Engineer: The target is a YhcH/YjgK/YiaL family protein: MIIDALATAARNPLYPAALRQMLTTILEHRPENLPAGRYQVQGDQMFFNVVEGETRPLASQKPEFHRQYLDVHIVLEGHEVIGAGVAGPEPTLSEPFNAAHDIGFCPAIPGETQIHLQPGELAVIFPGELHRPMSTCQAPAALRKIVAKIDRALLG

The starting nanobody, numbered sequentially along its chain: EVKLVESGGGLVQPGGSLRLSCAASGGIFRLRVMGWYRQTPGKQRDLVADISAWDVTRYGDSVKGRFTISRDNTKNTVYLQMNSLKPEDTAVYYCARAQRGKPLTSPNFFGYWGQGTQVTVSS

Predicted structure:
Amino acid sequence: MIIDALATAARNPLYPAALRQMLTTILEHRPENLPAGRYQVQGDQMFFNVVEGETRPLASQKPEFHRQYLDVHIVLEGHEVIGAGVAGPEPTLSEPFNAAHDIGFCPAIPGETQIHLQPGELAVIFPGELHRPMSTCQAPAALRKIVAKIDRALLG
Amino acid sequence: EVKLVESGGGLVQPGGSLRLSCAASGGIFRLRVMGWYRQTPGKQRDLVADISAWDVTRYGDSVKGRFTISRDNTKNTVYLQMNSLKPEDTAVYYCARAQRGKPLTSPNFFGYWGQGTQVTVSS
């Protein structure tokens, strides 16, 4: 996982080209004013959603992971807590893996770390990393964010 | 009640410089795209520059390399530094703020406007 600032992350030469392209494209859209919805960058291999919703208590959120796509979570308005863990052996699933949405759920995140994101901050979650987004350690509040998806095949 | 107040316009000789300021009040300045447009009589407003909340800038082709947009979120102010001014830069310059829920390609992306400040470049 990576934690970074949207303003400078696209220029980091250590990042894969697909990640830098995603971040550059998002910035060019002027996302702070963009309507909620799905935005294509490169077909189904690279796209992002502008999401409007409400945070919920971290403990109430189901841990999840992906097999095919990496996530970029970018806060636009509000504050987000993401519970996260490093990649390890795939957990016991709470329900069958959903291949259509590339998502699995599990009961817990061993060694869970809290990622606190302010507007303009981002977290990259790689396939296999356990996470529970859309969360708060305080009262539920409005959150506006981007969830970008990059097919792992583009990472080389 | 978003309010935008421009200042810094005036008369200047070709090759000279001016710095425009736009003080913004109301709304969440630090989370919005700000911009400068200009208009000559009988013509549509043309993009001069805009700047994102994260300092990503865009310039009109005729001002690239001569003009610099910047923002100071602690003062809720956006600036336009205009160097190497030409007679064709003569116009009323308007400060603008983007409205939420419009894509950058929409003609209504900028929904809030100041009253404008005159810039005249003349020998």
């Amino acid at each position: 996982m990576i934690i970074d600032a949207l303003a400078t992350a696209a220029r980091n030469p250590l990042y894969p080209a697909a990640l830098r392209q995603m971040l550059t494209t998002i910035l060019e859209h002027r996302p702070e004013n963009l309507p909620a919805g799905r935005y294509q960058v490169q077909g189904d291999q690279m796209f992002f959603n502008v999401v409007e919703g409400e945070t919920r208590p971290l403990a109430s959120q189901k841990p999840e992971f992906h097999r095919q796509y990496l996530d970029v979570h970018i806060v636009l308005e509000g504050h987000e807590v993401i519970g996260a863990g490093v990649a390890g052996p795939e957990p016991t699933l709470s329900e069958p893996f959903n291949a259509a949405h590339d998502i699995g759920f599990c009961p817990a995140i061993p060694g869970e770390t809290q990622i606190h994101l302010q507007p303009g901050e981002l977290a990259v979650i790689f396939p296999g990393e356990l996470h529970r987004p859309m969360s708060t350690c305080q009262a539920p509040a409005a959150l506006r964010k981007i969830v970008a998806k990059i097919d792992r095949a583009l990472l080389g | 009640e978003v309010k935008l107040v421009e200042s810094g316009g005036g008369l200047v000789q070709p090759g000279g410089s001016l710095r425009l300021s736009c003080a913004a009040s109301g709304g969440i300045f630090r989370l919005r795209v700000m911009g400068w447009y200009r208009q000559t009589p009988g013509k549509q407003r043309d993009l001069v520059a805009d700047i994102s909340a994260w300092d990503v800038t865009r310039y009109g082709d005729s001002v690239k390399g001569r003009f610099t947009i910047s923002r100071d979120n602690t003062k809720n102010t956006v600036y336009l530094q205009m160097n190497s001014l030409k007679p064709e830069d003569t116009a009323v310059y308007y400060c603008a703020r983007a409205q939420r829920g419009k894509p950058l390609t929409s003609p209504n992306f900028f929904g809030y406007w100041g009253q404008g400040t005159q810039v005249t470049v003349s020998s």

Analyst: All structures and outcomes here come from comparing computed predictions, not from measurements.

Engineer: Rank the binder changes S52→I, A98→L and F109→Y against the start: which is predicted to bind more strongly?

Analyst: The start, by a wide predicted margin, so it remains the working design. Binder S52 in CDR2 grazes target R30 and E32, while A98 and F109 in CDR3 rest against target N33. Larger side chains may crowd this patch, but the variant has no reliable pose to confirm it.

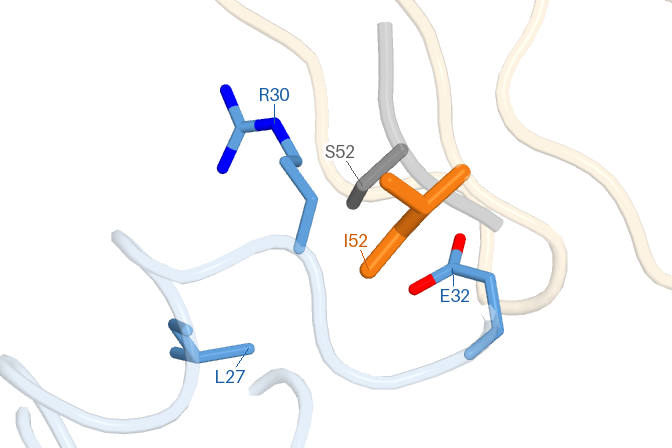
Binder S52→I with target L27, R30 and E32; close-ups show old side chains gray, new ones orange and target residues blue. Here and below, any dashes link polar atoms that lie close in one sampled model; some don't hold up in repeat predictions, and the text doesn't count them.

Engineer: Do A98→L, P103→L and F109→L, all in CDR3, weaken predicted binding?

Analyst: Yes, it is predicted to be far weaker. The original residues lie against target R30, N33 and P35. The variant cannot be placed confidently, suggesting that hydrophobicity alone cannot replace their shapes.

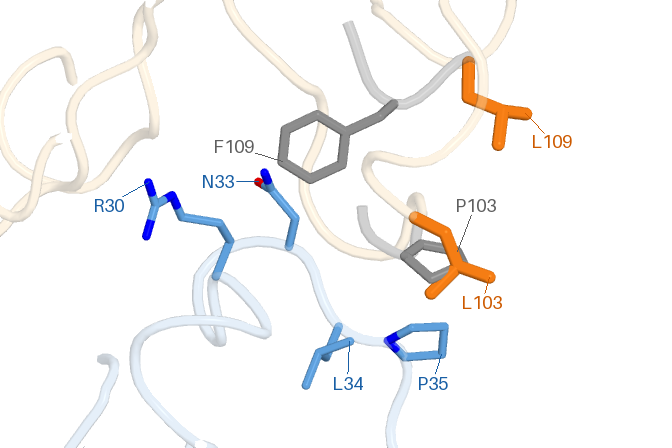
Binder P103→L and F109→L with target R30, N33, L34 and P35.

Engineer: Assess whether L31→R, S52→D and T105→R damage modelled binding.

Analyst: They do; modelled binding suffers badly. Binder L31 in CDR1 touches target E77, while T105 has no steady partner. Aspartate at 52 might repel target E32, though the variant's placement is too uncertain to tell.

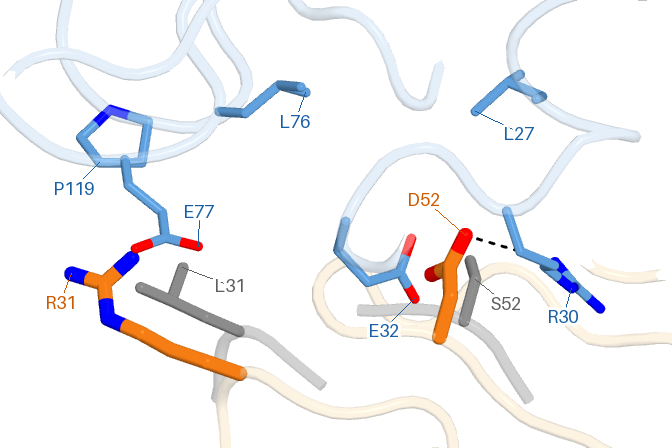
Binder L31→R and S52→D with target R30, E32 and E77.

Engineer: Are V56→L, R100→H and L104→V harmful or helpful?

Analyst: Harmful, the prediction says. Binder V56 meets target L27, L104 meets target R30, and R100 forms salt bridges with target E52 and E77. No dependable pose emerges, but a mostly neutral histidine would probably give up that charge pairing.

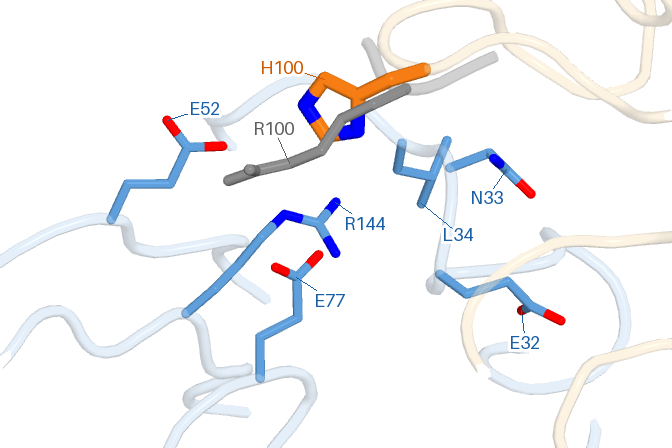
Binder R100→H with target E52, E77 and R144.

Engineer: Do S52→R and G101→I improve predicted recognition of the target?

Analyst: No, predicted recognition worsens sharply, leaving no trustworthy pose. Binder G101 in CDR3 hydrogen-bonds to target N33, backbone to backbone, and a beta-branched isoleucine may distort that geometry. Arginine at 52 could also repel target R30.

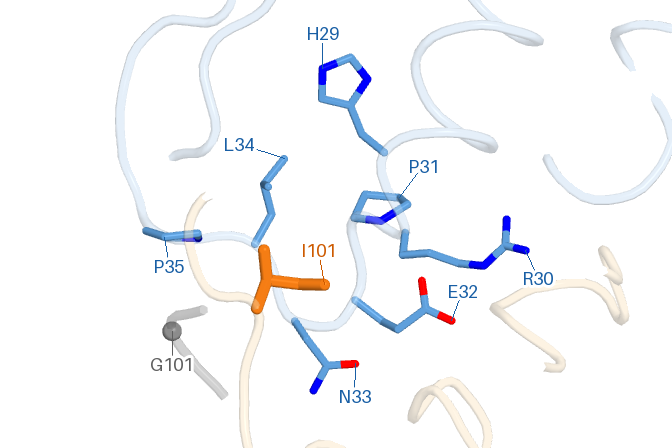
Binder G101→I, overlaid on the earlier design's pose, with target N33, L34 and P35.

Engineer: How do S52→N and T57→W rank against the working design?

Analyst: The working design is predicted to bind far more strongly. Both original CDR2 residues only brush target R30. There may be little room for larger ones, although the variant's contacts are unresolved.

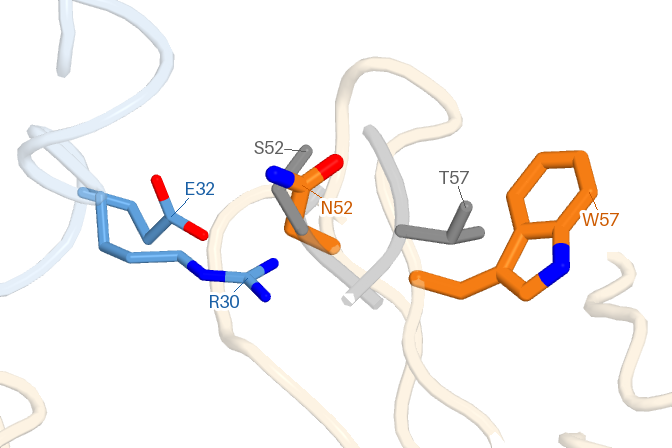
Binder S52→N and T57→W with target R30 and E32.

Engineer: Would V33→T, V56→F and P103→A be expected to make a weaker binder?

Analyst: Not weaker; predicted stronger, in fact, and all three enter the working design. In CDR1, threonine keeps valine's branched shape and contact with target R30 but adds a hydroxyl. It hydrogen-bonds to target E32 and N33, where valine bonded only to N33, through its backbone.

Binder F56 extends the contact along a target helix from L27 to E28, and binder R32 gains a hydrogen bond to target E32's backbone. A103 only skims target P35, where proline sat snugly. The gains plausibly outweigh that loss, but no change is isolated.

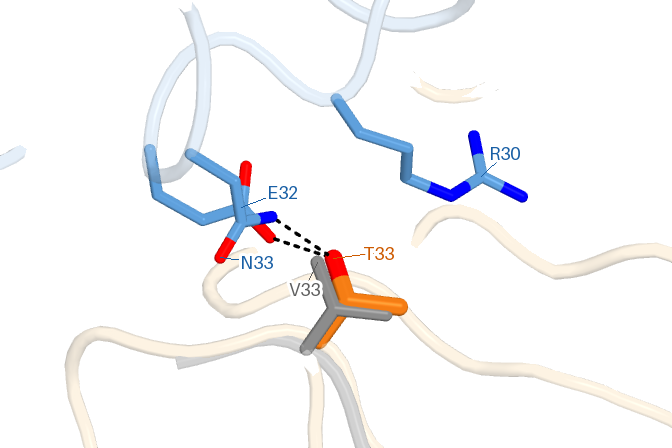
Binder V33→T with target R30, E32 and N33.

Engineer: Assess whether T33→R, S52→R and F56→Q damage predicted binding.

Analyst: They do; predicted binding suffers greatly, with no credible pose. Binder T33 and S52 both now lean on target R30, so two arginines would probably bring crowding and repulsion. Glutamine also removes the ring covering target L27 and E28.

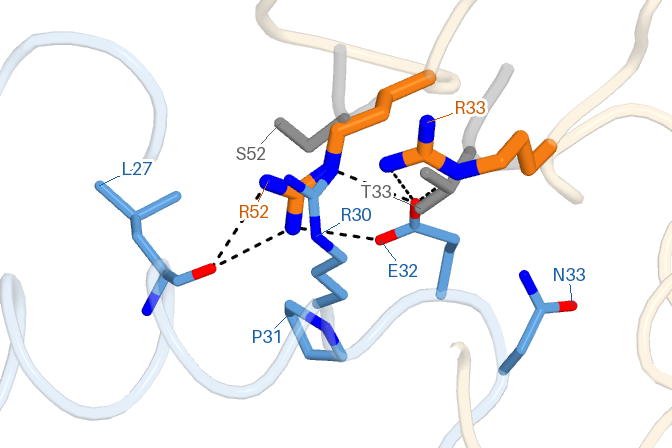
Binder T33→R and S52→R with target R30, E32 and N33.

Engineer: Are T57→N and A98→Y harmful or helpful?

Analyst: Very harmful, by the prediction. Binder T57 lightly touches target R30, as A98 does target N33. The new contacts are uncertain, but a light touch need not mean spare room, and tyrosine may not fit.

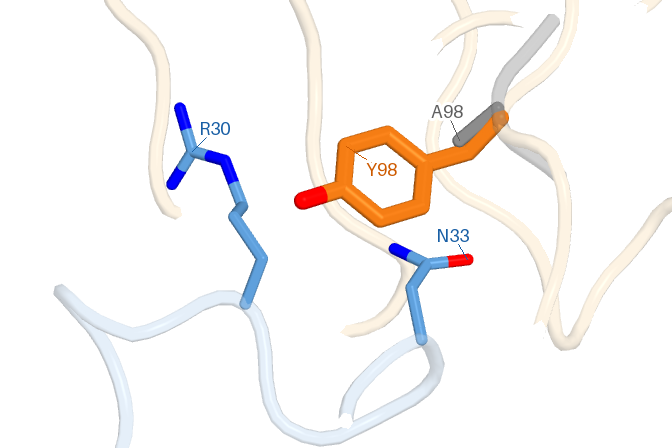
Binder A98→Y with target R30 and N33.

Engineer: Do G101→N and S106→D confer better modelled recognition?

Analyst: Yes, modelled recognition improves, and both CDR3 changes are kept. Binder N101 preserves the backbone bond to target N33 and adds packing against target P35, which may explain the gain. Position 106 has no steady contact before or after, so contacts reveal no role for it. Binder R32 loses its bond to target E32's backbone.

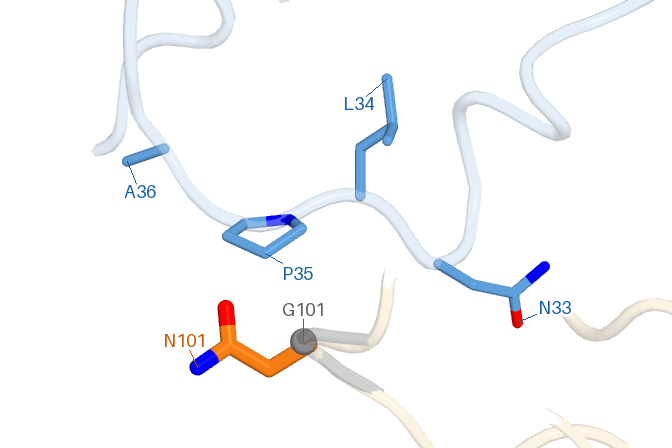
Binder G101→N with target N33, L34, P35 and A36.

Engineer: Rank D50→R with R58→G against the working design.

Analyst: The working design is far stronger in the prediction. In CDR2, D50 forms a salt bridge with target R30, while R58 puts a like charge near it. Removing R58 might ease repulsion, but reversing the charge at 50 probably costs more. Without a reliable pose, that remains an inference.

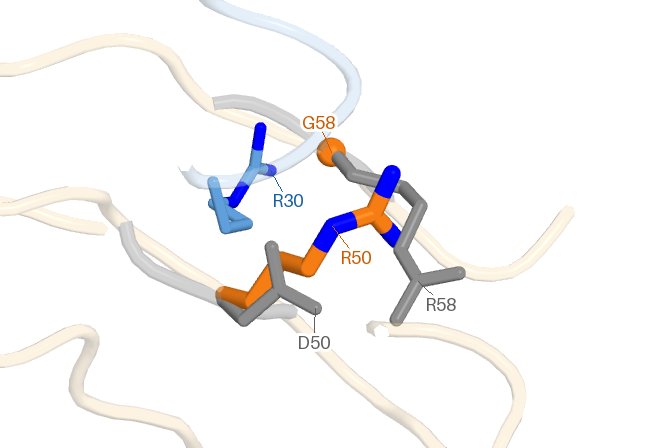
Binder D50→R and R58→G, overlaid on the earlier design's pose, with target R30.

Engineer: Do R30→S, in the binder's own CDR1, and A53→R weaken predicted binding?

Analyst: No, predicted binding strengthens, and both join the working design. In CDR2, R53 retains alanine's packing and backbone hydrogen bond with target E32, and the longer residue also hydrogen-bonds to target L76's backbone. Binder R32 regains its bond to target E32's backbone. Binder position 30 has no steady contact either way, making R53 the likelier contributor, though it is not tested alone.

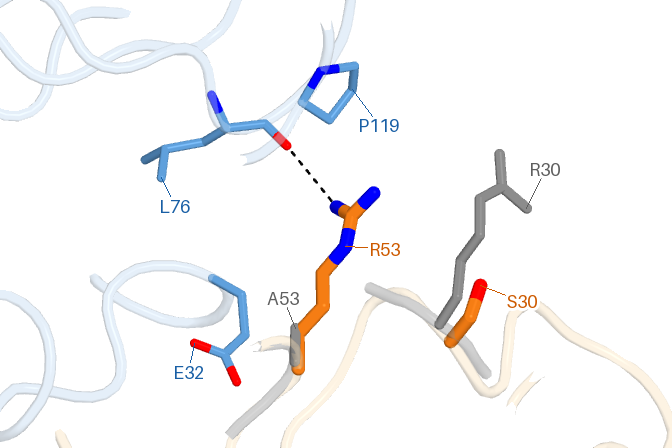
Binder A53→R and R30→S with target E32, L76 and P119.

Engineer: Assess whether R32→T and F109→L damage computed binding.

Analyst: They do; computed binding suffers severely. Binder T32 hydrogen-bonds to target N33, but arginine's salt bridge with target E77 and bond to E32's backbone are gone. Binder L109 keeps phenylalanine's contact with target N33 but misses target R30, which binder L104 also stops touching. Either set of losses could explain the drop.

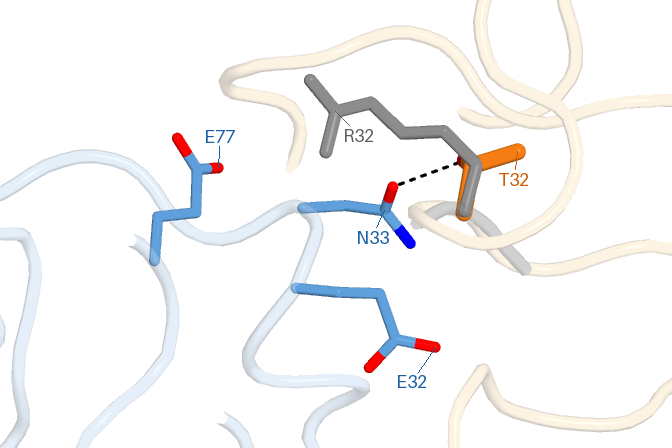
Binder R32→T with target E32, N33 and E77.

Engineer: Are S52→E and N101→L harmful or helpful?

Analyst: Strongly harmful, the prediction suggests, and the pose is uncertain. Binder S52 sits against target R30; glutamate could pair with that charge, but may be too long or too near target E32. Leucine might disturb the backbone bond between binder N101 and target N33.

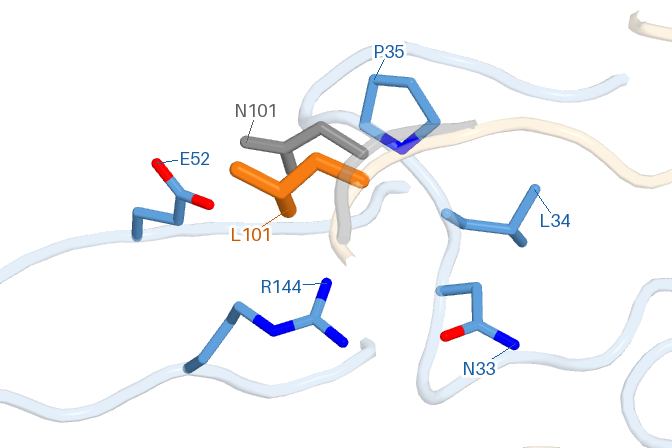
Binder N101→L with target N33, L34 and P35.

Engineer: Do L31→Y, F56→N and A98→E improve predicted recognition?

Analyst: No, predicted recognition is far worse, without a convincing pose. Binder L31 now only grazes target E32, and A98 target N33. Losing the F56 ring against target L27 and E28, or putting a charge at 98, may be responsible.

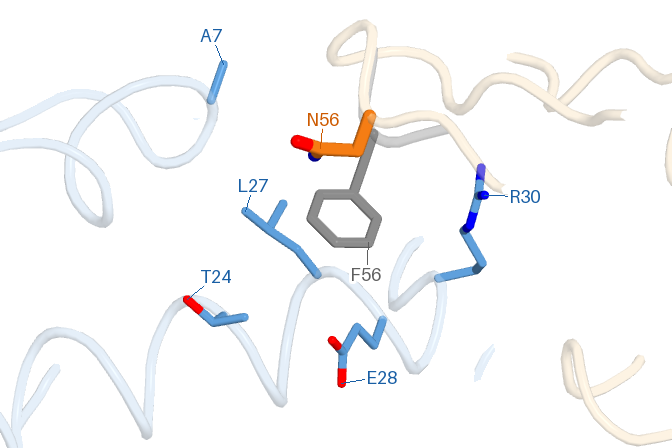
Binder F56→N with target T24, L27 and E28.

Engineer: Which design is best overall?

Analyst: The one carrying R30→S, V33→T, A53→R, V56→F, G101→N, P103→A and S106→D. It is predicted to bind far better than the start, with moderate confidence in its interface.

Its sequence is: EVKLVESGGGLVQPGGSLRLSCAASGGIFSLRTMGWYRQTPGKQRDLVADISRWDFTRYGDSVKGRFTISRDNTKNTVYLQMNSLKPEDTAVYYCARAQRNKALTDPNFFGYWGQGTQVTVSS

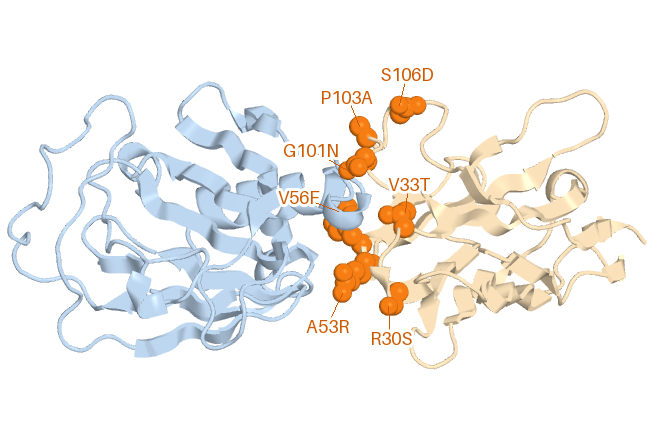
The final complex, with the target pale blue, the binder pale orange and side chains that differ from the start as orange spheres.

Engineer: What does this target want from a binder?

Analyst: The predictions favor a close fit around the target's stretch from R30 to N33. Target R30 takes an acidic partner at binder D50 and packing from T33, S52, L104 and an aromatic F109. Target E32 and N33 take hydrogen bonds from a small polar T33, and N33 also bonds to the binder's backbone at 101 and 102.

Around that core, they favor binder arginines at 32 and 100 for target E77, and at 53 to reach target L76's backbone. Aromatic rings supply broader packing: binder F56 against target L27 and E28, and W54, never varied, against a patch including target L6, P31 and L76.

They disfavor enlarging binder S52 or A98, reversing D50's charge, removing the arginines facing target E77, replacing F109, or using polar amides at 56 or bulky aliphatic residues at 101. Every trial combines changes, so each of these single-position preferences is an inference.